# Shaping a minibinder for the SecDF P1 head subdomain

A tryptophan lies on one strand of this target, just before a loop bearing a methionine and a tyrosine. The target is a SecDF P1 head subdomain domain-containing protein, and the binder is a 72-residue minibinder.

Target sequence: MHRMVTWTACSVVFLCAGLVQAQAQLSIRAASPEPVEGWQRLQVEHSDRVVWVSPTAALTGSDIEQAQPEVRADGDTVIRVVFTDAGVNKLHDLTAAQLRKLIALVVDDKVIWAPTVMYIAEAAAKNNVLTGSGPHGLTQEEVERIMASLR

Starting binder: SKKEFLKKVIKAYKEYAKEQGIPDMEKEAKQFEKFLEEIEEEDEEEEEALEELMEKLQKLARENNIDSLELN

Predicted complex (target, then binder):
């Protein structure tokens, strides 16, 4: 009886580990403040802004190799990220395509942040910051969703 | 260099503020430009002053819904 219960418990643990890892999906996408054919209309969290987001995930969570939540001196909560080499090249291409237009940080069809791109990301600059649209940047719930989405 | 990078960012913010008609943002960007010009290169305090400017630029970006992905 002991040996049978032990083997059954190991099987349940593997199933639970698989379910835990099947969580929120993070993407960075091209976005627009005006309707675009085939793009999804979403409201930006904690604001009245509405954006249309591309169905194409230009970057995903697999493009982020490190992430560390941080509260800045001004009280804003952010996540410092290190992109992979492939990720920073994708970011360069996205920001070049979206210069003076929007990009959107999306987690499970919620737009956390949708900033205007002001400069093309340098291909060597792997260190970056993700933030949010609330009064203090990311909420704790948003931090938890983003961190859970990263493998 | 970090100083040259910040110079580019501040210029972009100033031009954006003019184009969008945001006088408070333009005023702040001009003040940051002046502050950056006053930072002496290779001073022991240069890195601290540049970091302070970086934090102020990040705040300005948040207030104006601007990408701050490379300000770190």
């Amino acid at each position: 009886m002991h040996r049978m219960v032990t083997w059954t418990a190991c099987s349940v643990v593997f199933l639970c580990a698989g379910l835990v890892q099947a969580q929120a999906q993070l993407s960075i996408r091209a976005a627009s403040p005006e309707p675009v054919e085939g793009w999804q209309r979403l409201q930006v969290e904690h604001s009245d802004r509405v954006v249309w987001v591309s169905p194409t995930a230009a970057l995903t969570g697999s493009d982020i190799e490190q992430a560390q939540p941080e509260v800045r001196a001004d009280g804003d909560t952010v996540i410092r990220v290190v992109f992979t080499d492939a990720g920073v090249n994708k970011l360069h291409d996205l920001t070049a395509a979206q210069l003076r237009k929007l990009i959107a940080l999306v987690v499970d069809d919620k737009v956390i942040w949708a900033p205007t791109v002001m400069y093309i990301a340098e291909a060597a600059a792997k260190n970056n910051v993700l933030t949010g649209s609330g009064p203090h940047g990311l909420t704790q719930e948003e931090v938890e969703r983003i961190m859970a989405s990263l493998r | 260099s970090k100083k040259e990078f910040l110079k580019k960012v501040i210029k972009a913010y100033k031009e954006y503020a003019k184009e969008q008609g945001i006088p408070d943002m333009e005023k702040e960007a001009k003040q940051f430009e002046k502050f950056l010009e006053e930072i002496e290169e290779e001073d022991e305090e240069e890195e601290e002053a540049l970091e302070e400017l970086m934090e102020k630029l990040q705040k300005l970006a948040r207030e104006n819904n601007i990408d701050s992905l490379e300000l770190n």

Nothing here is measured: every structure and every effect on binding comes from a computer model. Each step tries one or two swaps on the template, the best design so far. Residues belong to the binder unless marked as the target's.

## 1. Leu69→Asn

Leu69, in the binder's tail loop, nestles against target Leu91, Trp113 and Asn128, and pairs its backbone with target Val129. Would I regret ordering Leu69→Asn?

Prediction: Probably; binding gets much worse. The model finds no reliable placement for the binder. A polar amide is presumably a poor substitute for leucine against this largely hydrophobic patch.

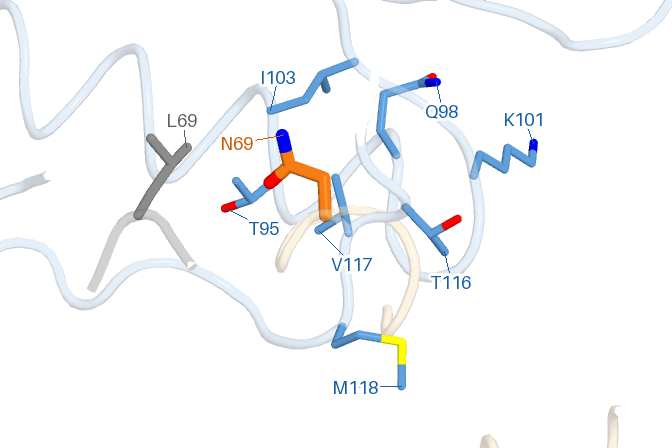
Leu69→Asn overlaid on the earlier pose near target Ile103, Thr116 and Met118, with the old side chain gray, the new one orange and target residues blue. In every panel, a dashed line is a polar contact in that particular model; the text counts only contacts that most of the models share.

## 2. Arg62→Tyr

Arg62, on helix 3, forms a salt bridge with target Asp76. Is Arg62→Tyr enhancing, neutral or detrimental for affinity?

Prediction: Detrimental. The binder's position becomes uncertain. Tyrosine has no positive charge to offer the aspartate, which may explain the loss.

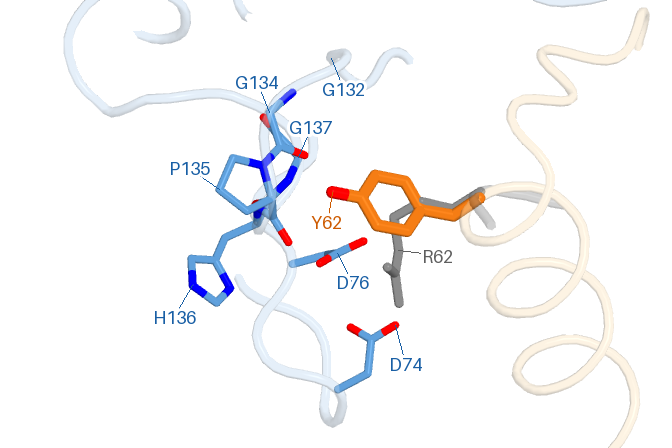
Arg62→Tyr overlaid on the earlier pose, near target Asp74, Asp76 and Pro135.

## 3. Glu19→Arg and Glu55→Lys

Glu19, on helix 1, makes a salt bridge with target Arg100, while Glu55, on helix 3, only grazes target Ala73. Does reversing both charges favour binding or disfavour it?

Prediction: It strongly disfavours it. No dependable pose emerges. Repulsion between Arg19 and target Arg100 is plausible, but neither swap is tested alone.

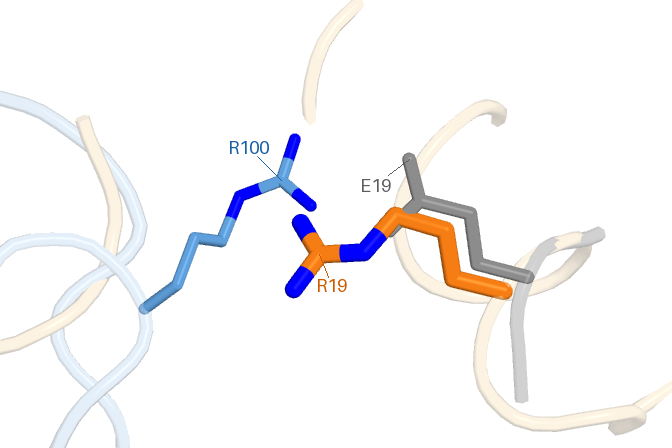
Glu19→Arg overlaid on the earlier pose, beside target Arg100.

## 4. Asn72→Gly

Asn72 ends the tail and hydrogen-bonds to the backbone of target Asn127. Does Asn72→Gly reduce binding?

Prediction: No, binding holds about level, and the template stays. Gly72 makes no lasting contact, and Glu70 loses a hydrogen bond, while Arg62 and Asp67 gain contacts. The terminal side chain appears dispensable.

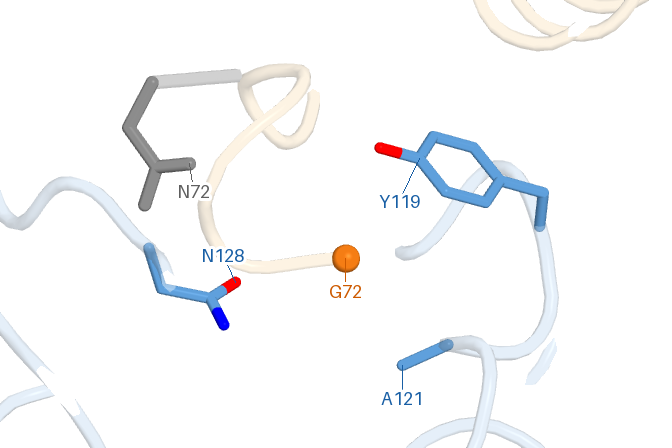
Asn72→Gly, with the old binder overlaid on the new pose near target Tyr119, Ala121 and Asn128.

## 5. Asp67→Pro

Asp67, in the tail, rests against target Pro115 and shares a backbone hydrogen bond with target Thr116. What's the likely effect of Asp67→Pro?

Prediction: A large loss in binding. The model cannot place the binder with confidence. Proline lacks an amide hydrogen and restricts the backbone, either of which could upset the pairing.

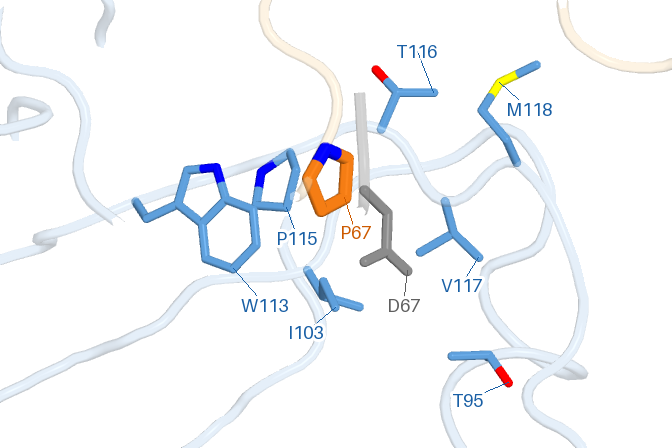
Asp67→Pro overlaid on the earlier pose, near target Trp113, Pro115 and Thr116.

## 6. Asn72→Arg

The template's last residue still hydrogen-bonds to the backbone of target Asn127. Is Asn72→Arg an order I'd regret?

Prediction: Probably; binding weakens. Arg72 merely brushes target Asn127, although Phe5 and Arg62 gain contacts. Since glycine is tolerated, added bulk or charge is a likelier cause than the missing bond.

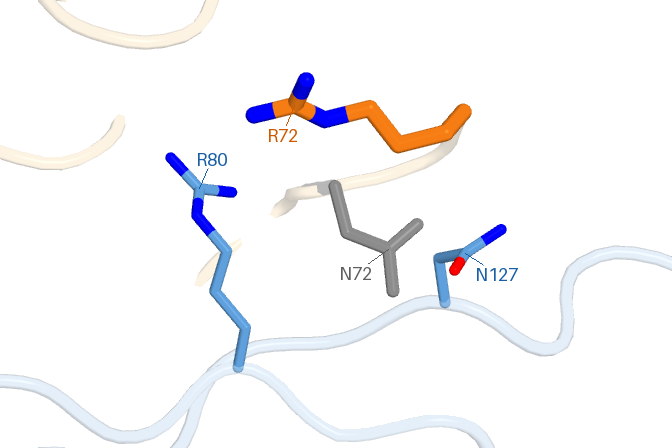
Asn72→Arg, with the old binder overlaid on the new pose near target Arg80 and Asn127.

## 7. Glu70→Gln

Glu70, in the tail, lies against target Tyr119 and Ala121 and hydrogen-bonds to the backbone of target Glu122. How would you classify Glu70→Gln: enhancing, neutral or detrimental?

Prediction: Strongly enhancing, and this becomes the template. Gln70 keeps the bond to target Glu122 and adds hydrogen bonds to target Asn128 and the backbone of target Ala125, while its own backbone bonds to target Tyr119. Glutamine has glutamate's reach but can also donate hydrogen bonds, and it probably benefits from being uncharged near an acidic residue.

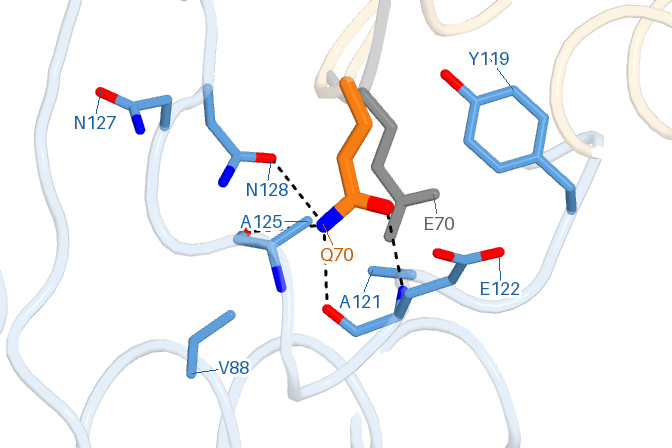
Glu70→Gln among target Tyr119, Glu122, Ala125 and Asn128.

## 8. Tyr13→Leu

Tyr13, on helix 1, leans on target Met118. Does Tyr13→Leu help binding or hinder it?

Prediction: It hinders it greatly. Leu13 still touches the methionine, but the binder shifts, and Phe5, Gln58 and Arg62 lose contacts. Tyrosine's size and shape may help set the helix's position.

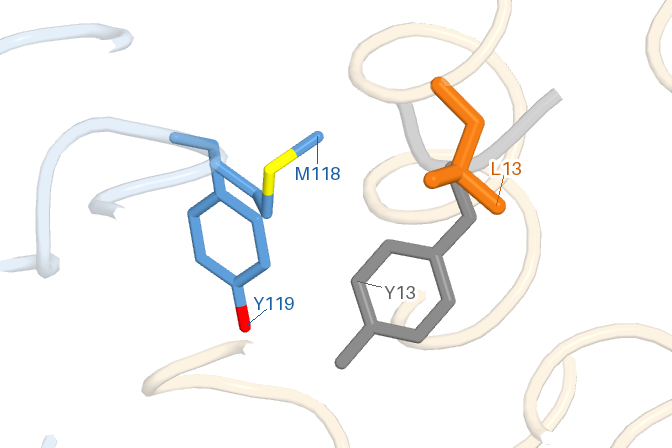
Tyr13→Leu beside target Met118 and Tyr119.

## 9. Ala12→Arg

Ala12, on helix 1, makes only glancing contact with target Met118. Does Ala12→Arg weaken binding?

Prediction: Yes, sharply. Arg12 reaches target Tyr119, but Tyr13 leaves target Met118 and Lys8 loses its salt bridge with target Glu122. A long, charged side chain seems to disturb its neighbours' packing.

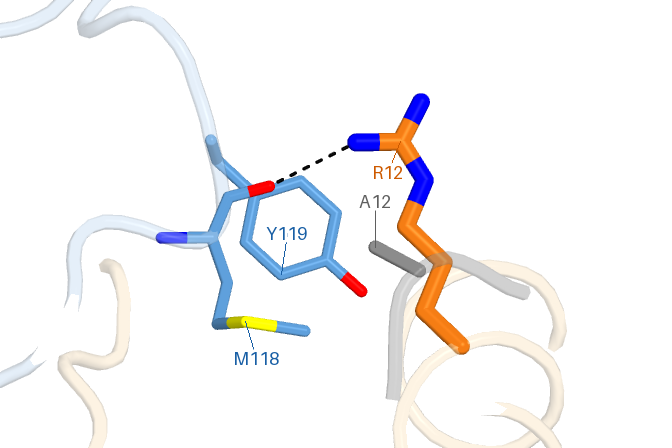
Ala12→Arg beside target Met118 and Tyr119.

## 10. Asp67→Trp and Gln70→Ser

Asp67 contacts the target loop from Pro115 to Tyr119, and Gln70 hydrogen-bonds to target Tyr119, Glu122, Ala125 and Asn128. What is this pair of swaps likely to do?

Prediction: Binding falls steeply. Trp67 settles among target Leu91, Ile103, Trp113 and Leu130, while the shorter Ser70 loses the bonds to target Glu122 and Ala125. Tyr13 also leaves target Met118. The new hydrophobic packing apparently fails to cover the losses, though either swap could be responsible.

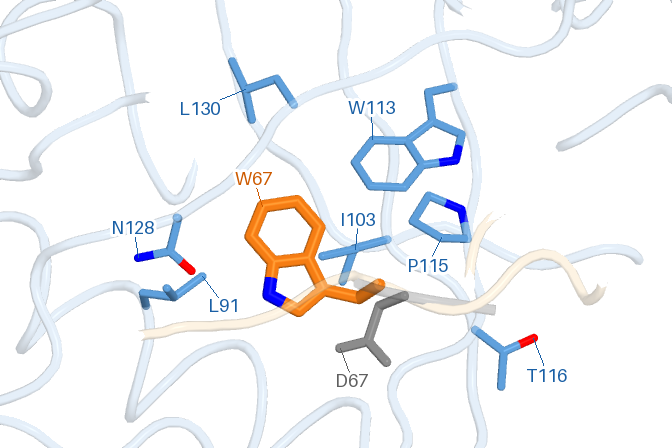
Asp67→Trp among target Leu91, Ile103, Trp113 and Leu130.

## 11. Arg62→Lys

Arg62 forms its salt bridge with target Asp76 and hydrogen-bonds to the backbone of target Pro135. Would I be sorry to have ordered Arg62→Lys?

Prediction: No, binding improves, and Lys62 joins Gln70 in the template. Lysine keeps both interactions, which fits a preference for the positive charge that tyrosine lacks. Some tail contacts disappear, and the contacts do not explain why lysine outdoes arginine.

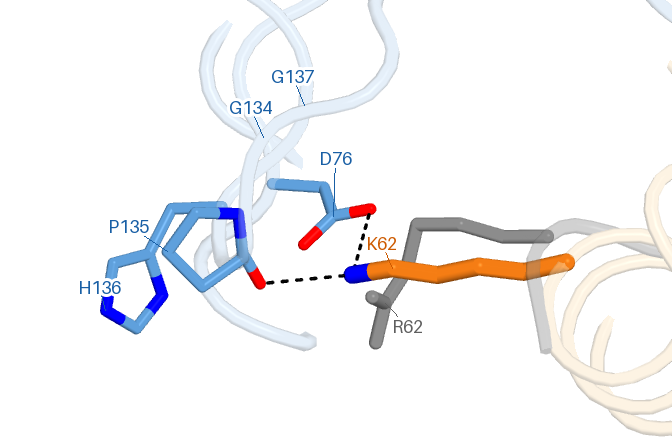
Arg62→Lys near target Asp76 and Pro135.

## 12. Phe5→Pro

Phe5, early in helix 1, sits against target Tyr119 and Glu122. Is the effect of Phe5→Pro on affinity enhancing, neutral or detrimental?

Prediction: Detrimental. Pro5 has no persistent contact with the target. Losing the aromatic ring probably costs packing, and proline may also disturb the helix.

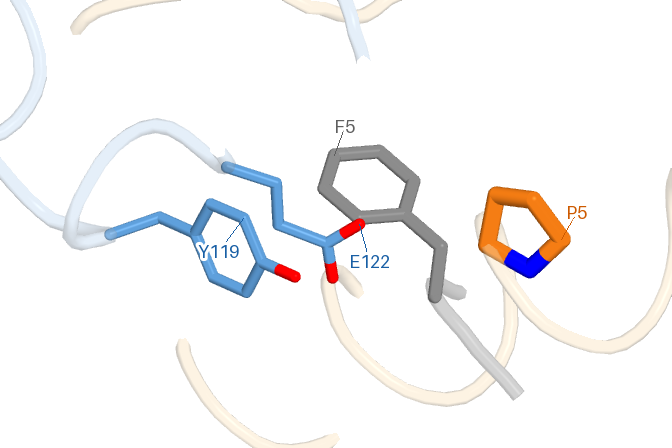
Phe5→Pro near target Tyr119 and Glu122.

## 13. Tyr13→Leu with Lys62 in place

Tyr13 still rests on target Met118 in the current template. Does Tyr13→Leu favour or disfavour binding here?

Prediction: It strongly disfavours it. As in step 8, leucine keeps the methionine contact but the binder moves. Phe5, Val9 and Tyr16 lose contacts, despite gains at Lys8 and in the tail. The repeat suggests that simply touching the methionine is not enough.

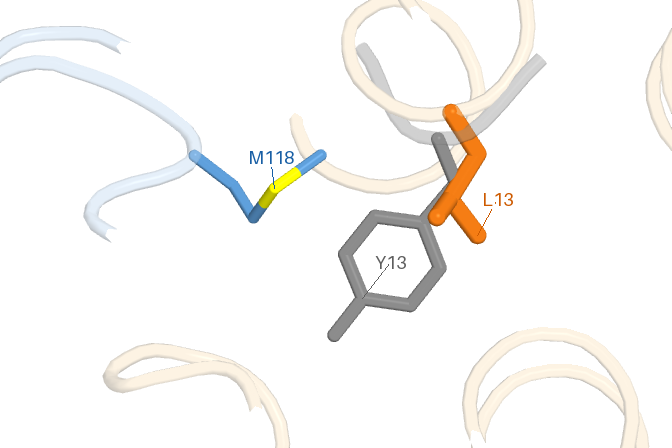
Tyr13→Leu beside target Met118.

## 14. Asn72→Trp

Asn72 retains its hydrogen bond to the backbone of target Asn127. Does Asn72→Trp reduce binding?

Prediction: Yes, it does. That bond goes, and the backbone of Trp72 bonds to target Arg80 instead. Alongside the glycine and arginine results, this suggests that bulk is unwelcome at the tail's tip.

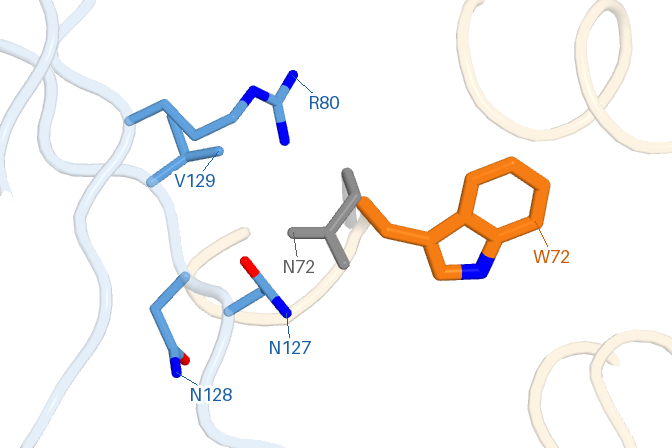
Asn72→Trp near target Arg80, Asn127 and Val129.

## 15. Ala12→Glu

In this template, Ala12 sits against target Met118. What's the likely effect of Ala12→Glu?

Prediction: A loss in binding. Glu12 touches target Leu99 and forms a salt bridge with target Arg100, but leaves the methionine, and Gln58 loses its hydrogen bond to target Arg72. With both charges faring poorly, this spot may prefer a nonpolar side chain.

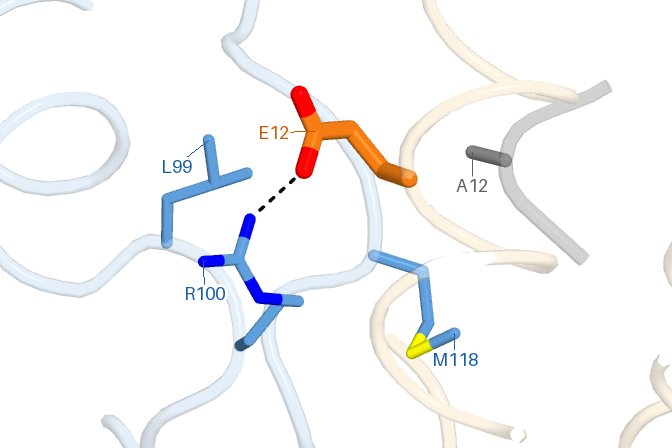
Ala12→Glu among target Leu99, Arg100 and Met118.

## 16. Ala12→Val and Ser68→Ile

Ala12 contacts target Met118, while Ser68, in the tail, only skims target Trp113, Tyr119, Val129 and Thr131. Would I regret ordering these swaps together?

Prediction: No, binding improves, and both enter the template. Val12 fits against target Leu99, Arg100 and Met118, and Ile68 also meets the methionine. The binder shifts: Glu15, Tyr16 and Ile66 gain contacts, while Phe5, Val9 and Gln58 lose some. Better hydrophobic cover of the methionine is a plausible reason, but neither swap can claim the credit alone.

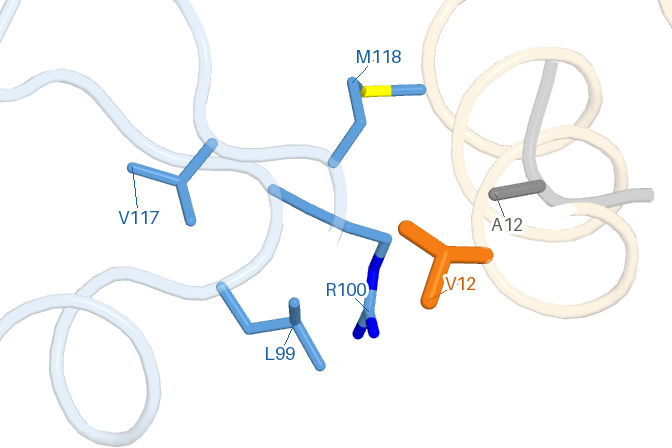
Ala12→Val among target Leu99, Arg100 and Met118.

## 17. Gln70→Val

Gln70 now hydrogen-bonds to target Arg72, touches target Val129 and bonds through its backbone to target Tyr119. Which class fits Gln70→Val: enhancing, neutral or detrimental?

Prediction: Strongly detrimental. Val70 makes only faint contact with target Asn128 and Val129. Short and nonpolar, it cannot supply the side-chain hydrogen bonds that this position seems to need.

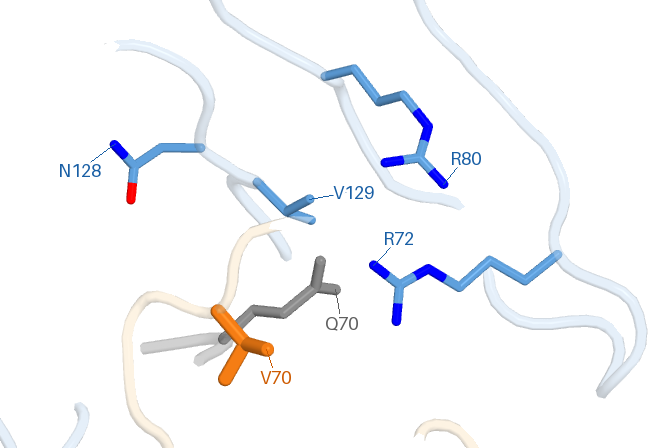
Gln70→Val near target Arg72, Asn128 and Val129.

## 18. Val9→Thr

Val9, on helix 1, lies just within reach of target Met118 and Tyr119. Does Val9→Thr work for binding or against it?

Prediction: Heavily against it. Thr9 only grazes target Tyr119, and the binder moves. Phe5 leaves that tyrosine and Val12 leaves target Leu99 and Arg100, although Lys62 and Asn65 regain polar contacts. Threonine is shaped like valine, so its polarity is the likely problem.

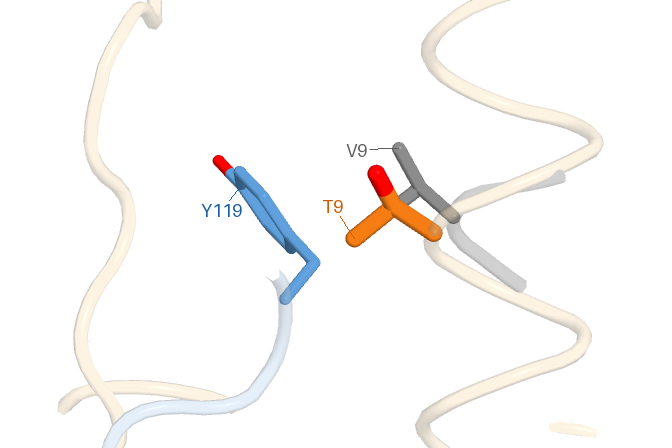
Val9→Thr, with the old binder overlaid on the new pose near target Tyr119.

## 19. Val9→Lys and Tyr13→Phe

Val9 lightly touches target Met118 and Tyr119, and Tyr13 rests on that methionine. Does this pair of swaps reduce binding?

Prediction: Yes, greatly. Lys9 lies against target Tyr119, Phe13 hardly reaches the target, and the pose changes, with Phe5 and Val12 losing the same contacts as in step 18. Polarity at position 9 could again be the cause, but the missing tyrosine hydroxyl may also matter.

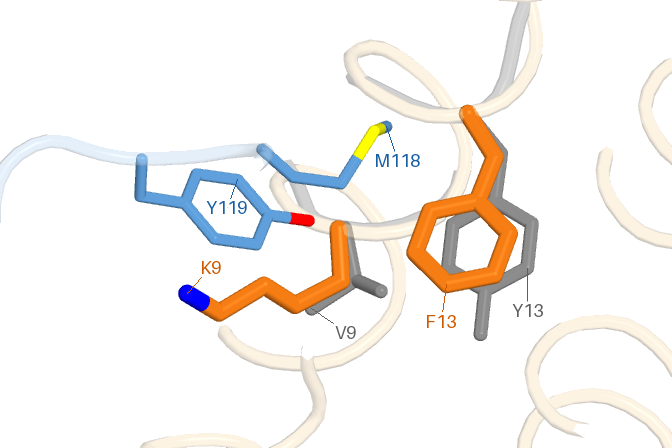
Val9→Lys and Tyr13→Phe, with the old binder overlaid on the new pose near target Met118 and Tyr119.

## The resulting design

The best design comes from step 16 and carries Ala12→Val, Arg62→Lys, Ser68→Ile and Glu70→Gln. It is predicted to bind far better than the starting binder, with a confidently modelled interface.

Final binder: SKKEFLKKVIKVYKEYAKEQGIPDMEKEAKQFEKFLEEIEEEDEEEEEALEELMEKLQKLAKENNIDILQLN

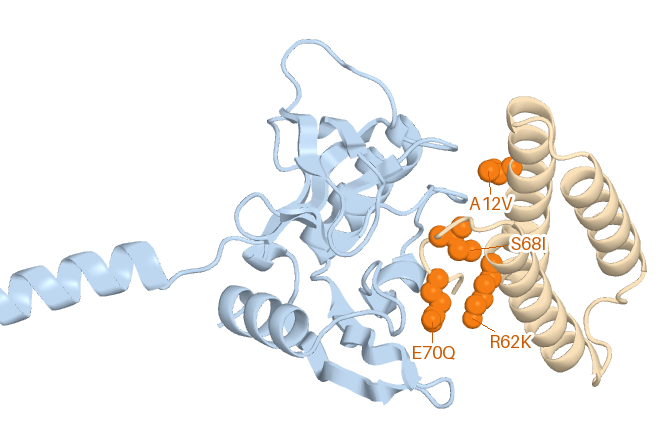
The whole final complex, with the target pale blue, the binder pale orange and side chains that differ from the start as orange spheres.

## What this target wants

The predictions favour nonpolar and aromatic side chains around target Met118, supplied by Val12, Tyr13, Tyr16 and Ile68. Nearby, they favour Phe5 against target Tyr119 and a nonpolar Val9. Charged partners border this patch: Glu15 and Glu19 pair with target Arg100, and Lys8 with target Glu122.

In the tail, the model prefers Asp67 with its backbone paired to target Thr116, a hydrophobic Leu69 against target Ile103 and Trp113, and a long, neutral hydrogen-bonding side chain at position 70. Glutamine there gives the largest predicted gain. Lysine is the preferred residue tried at position 62, though its salt bridge with target Asp76 is absent from the final pose.

The predictions argue against proline at binder positions 5 and 67, polarity at 9 and 69, charge at 12, leucine at 13, valine at 70 and bulk at 72. A new contact alone is a poor guide, since several swaps gain one and still lower predicted binding.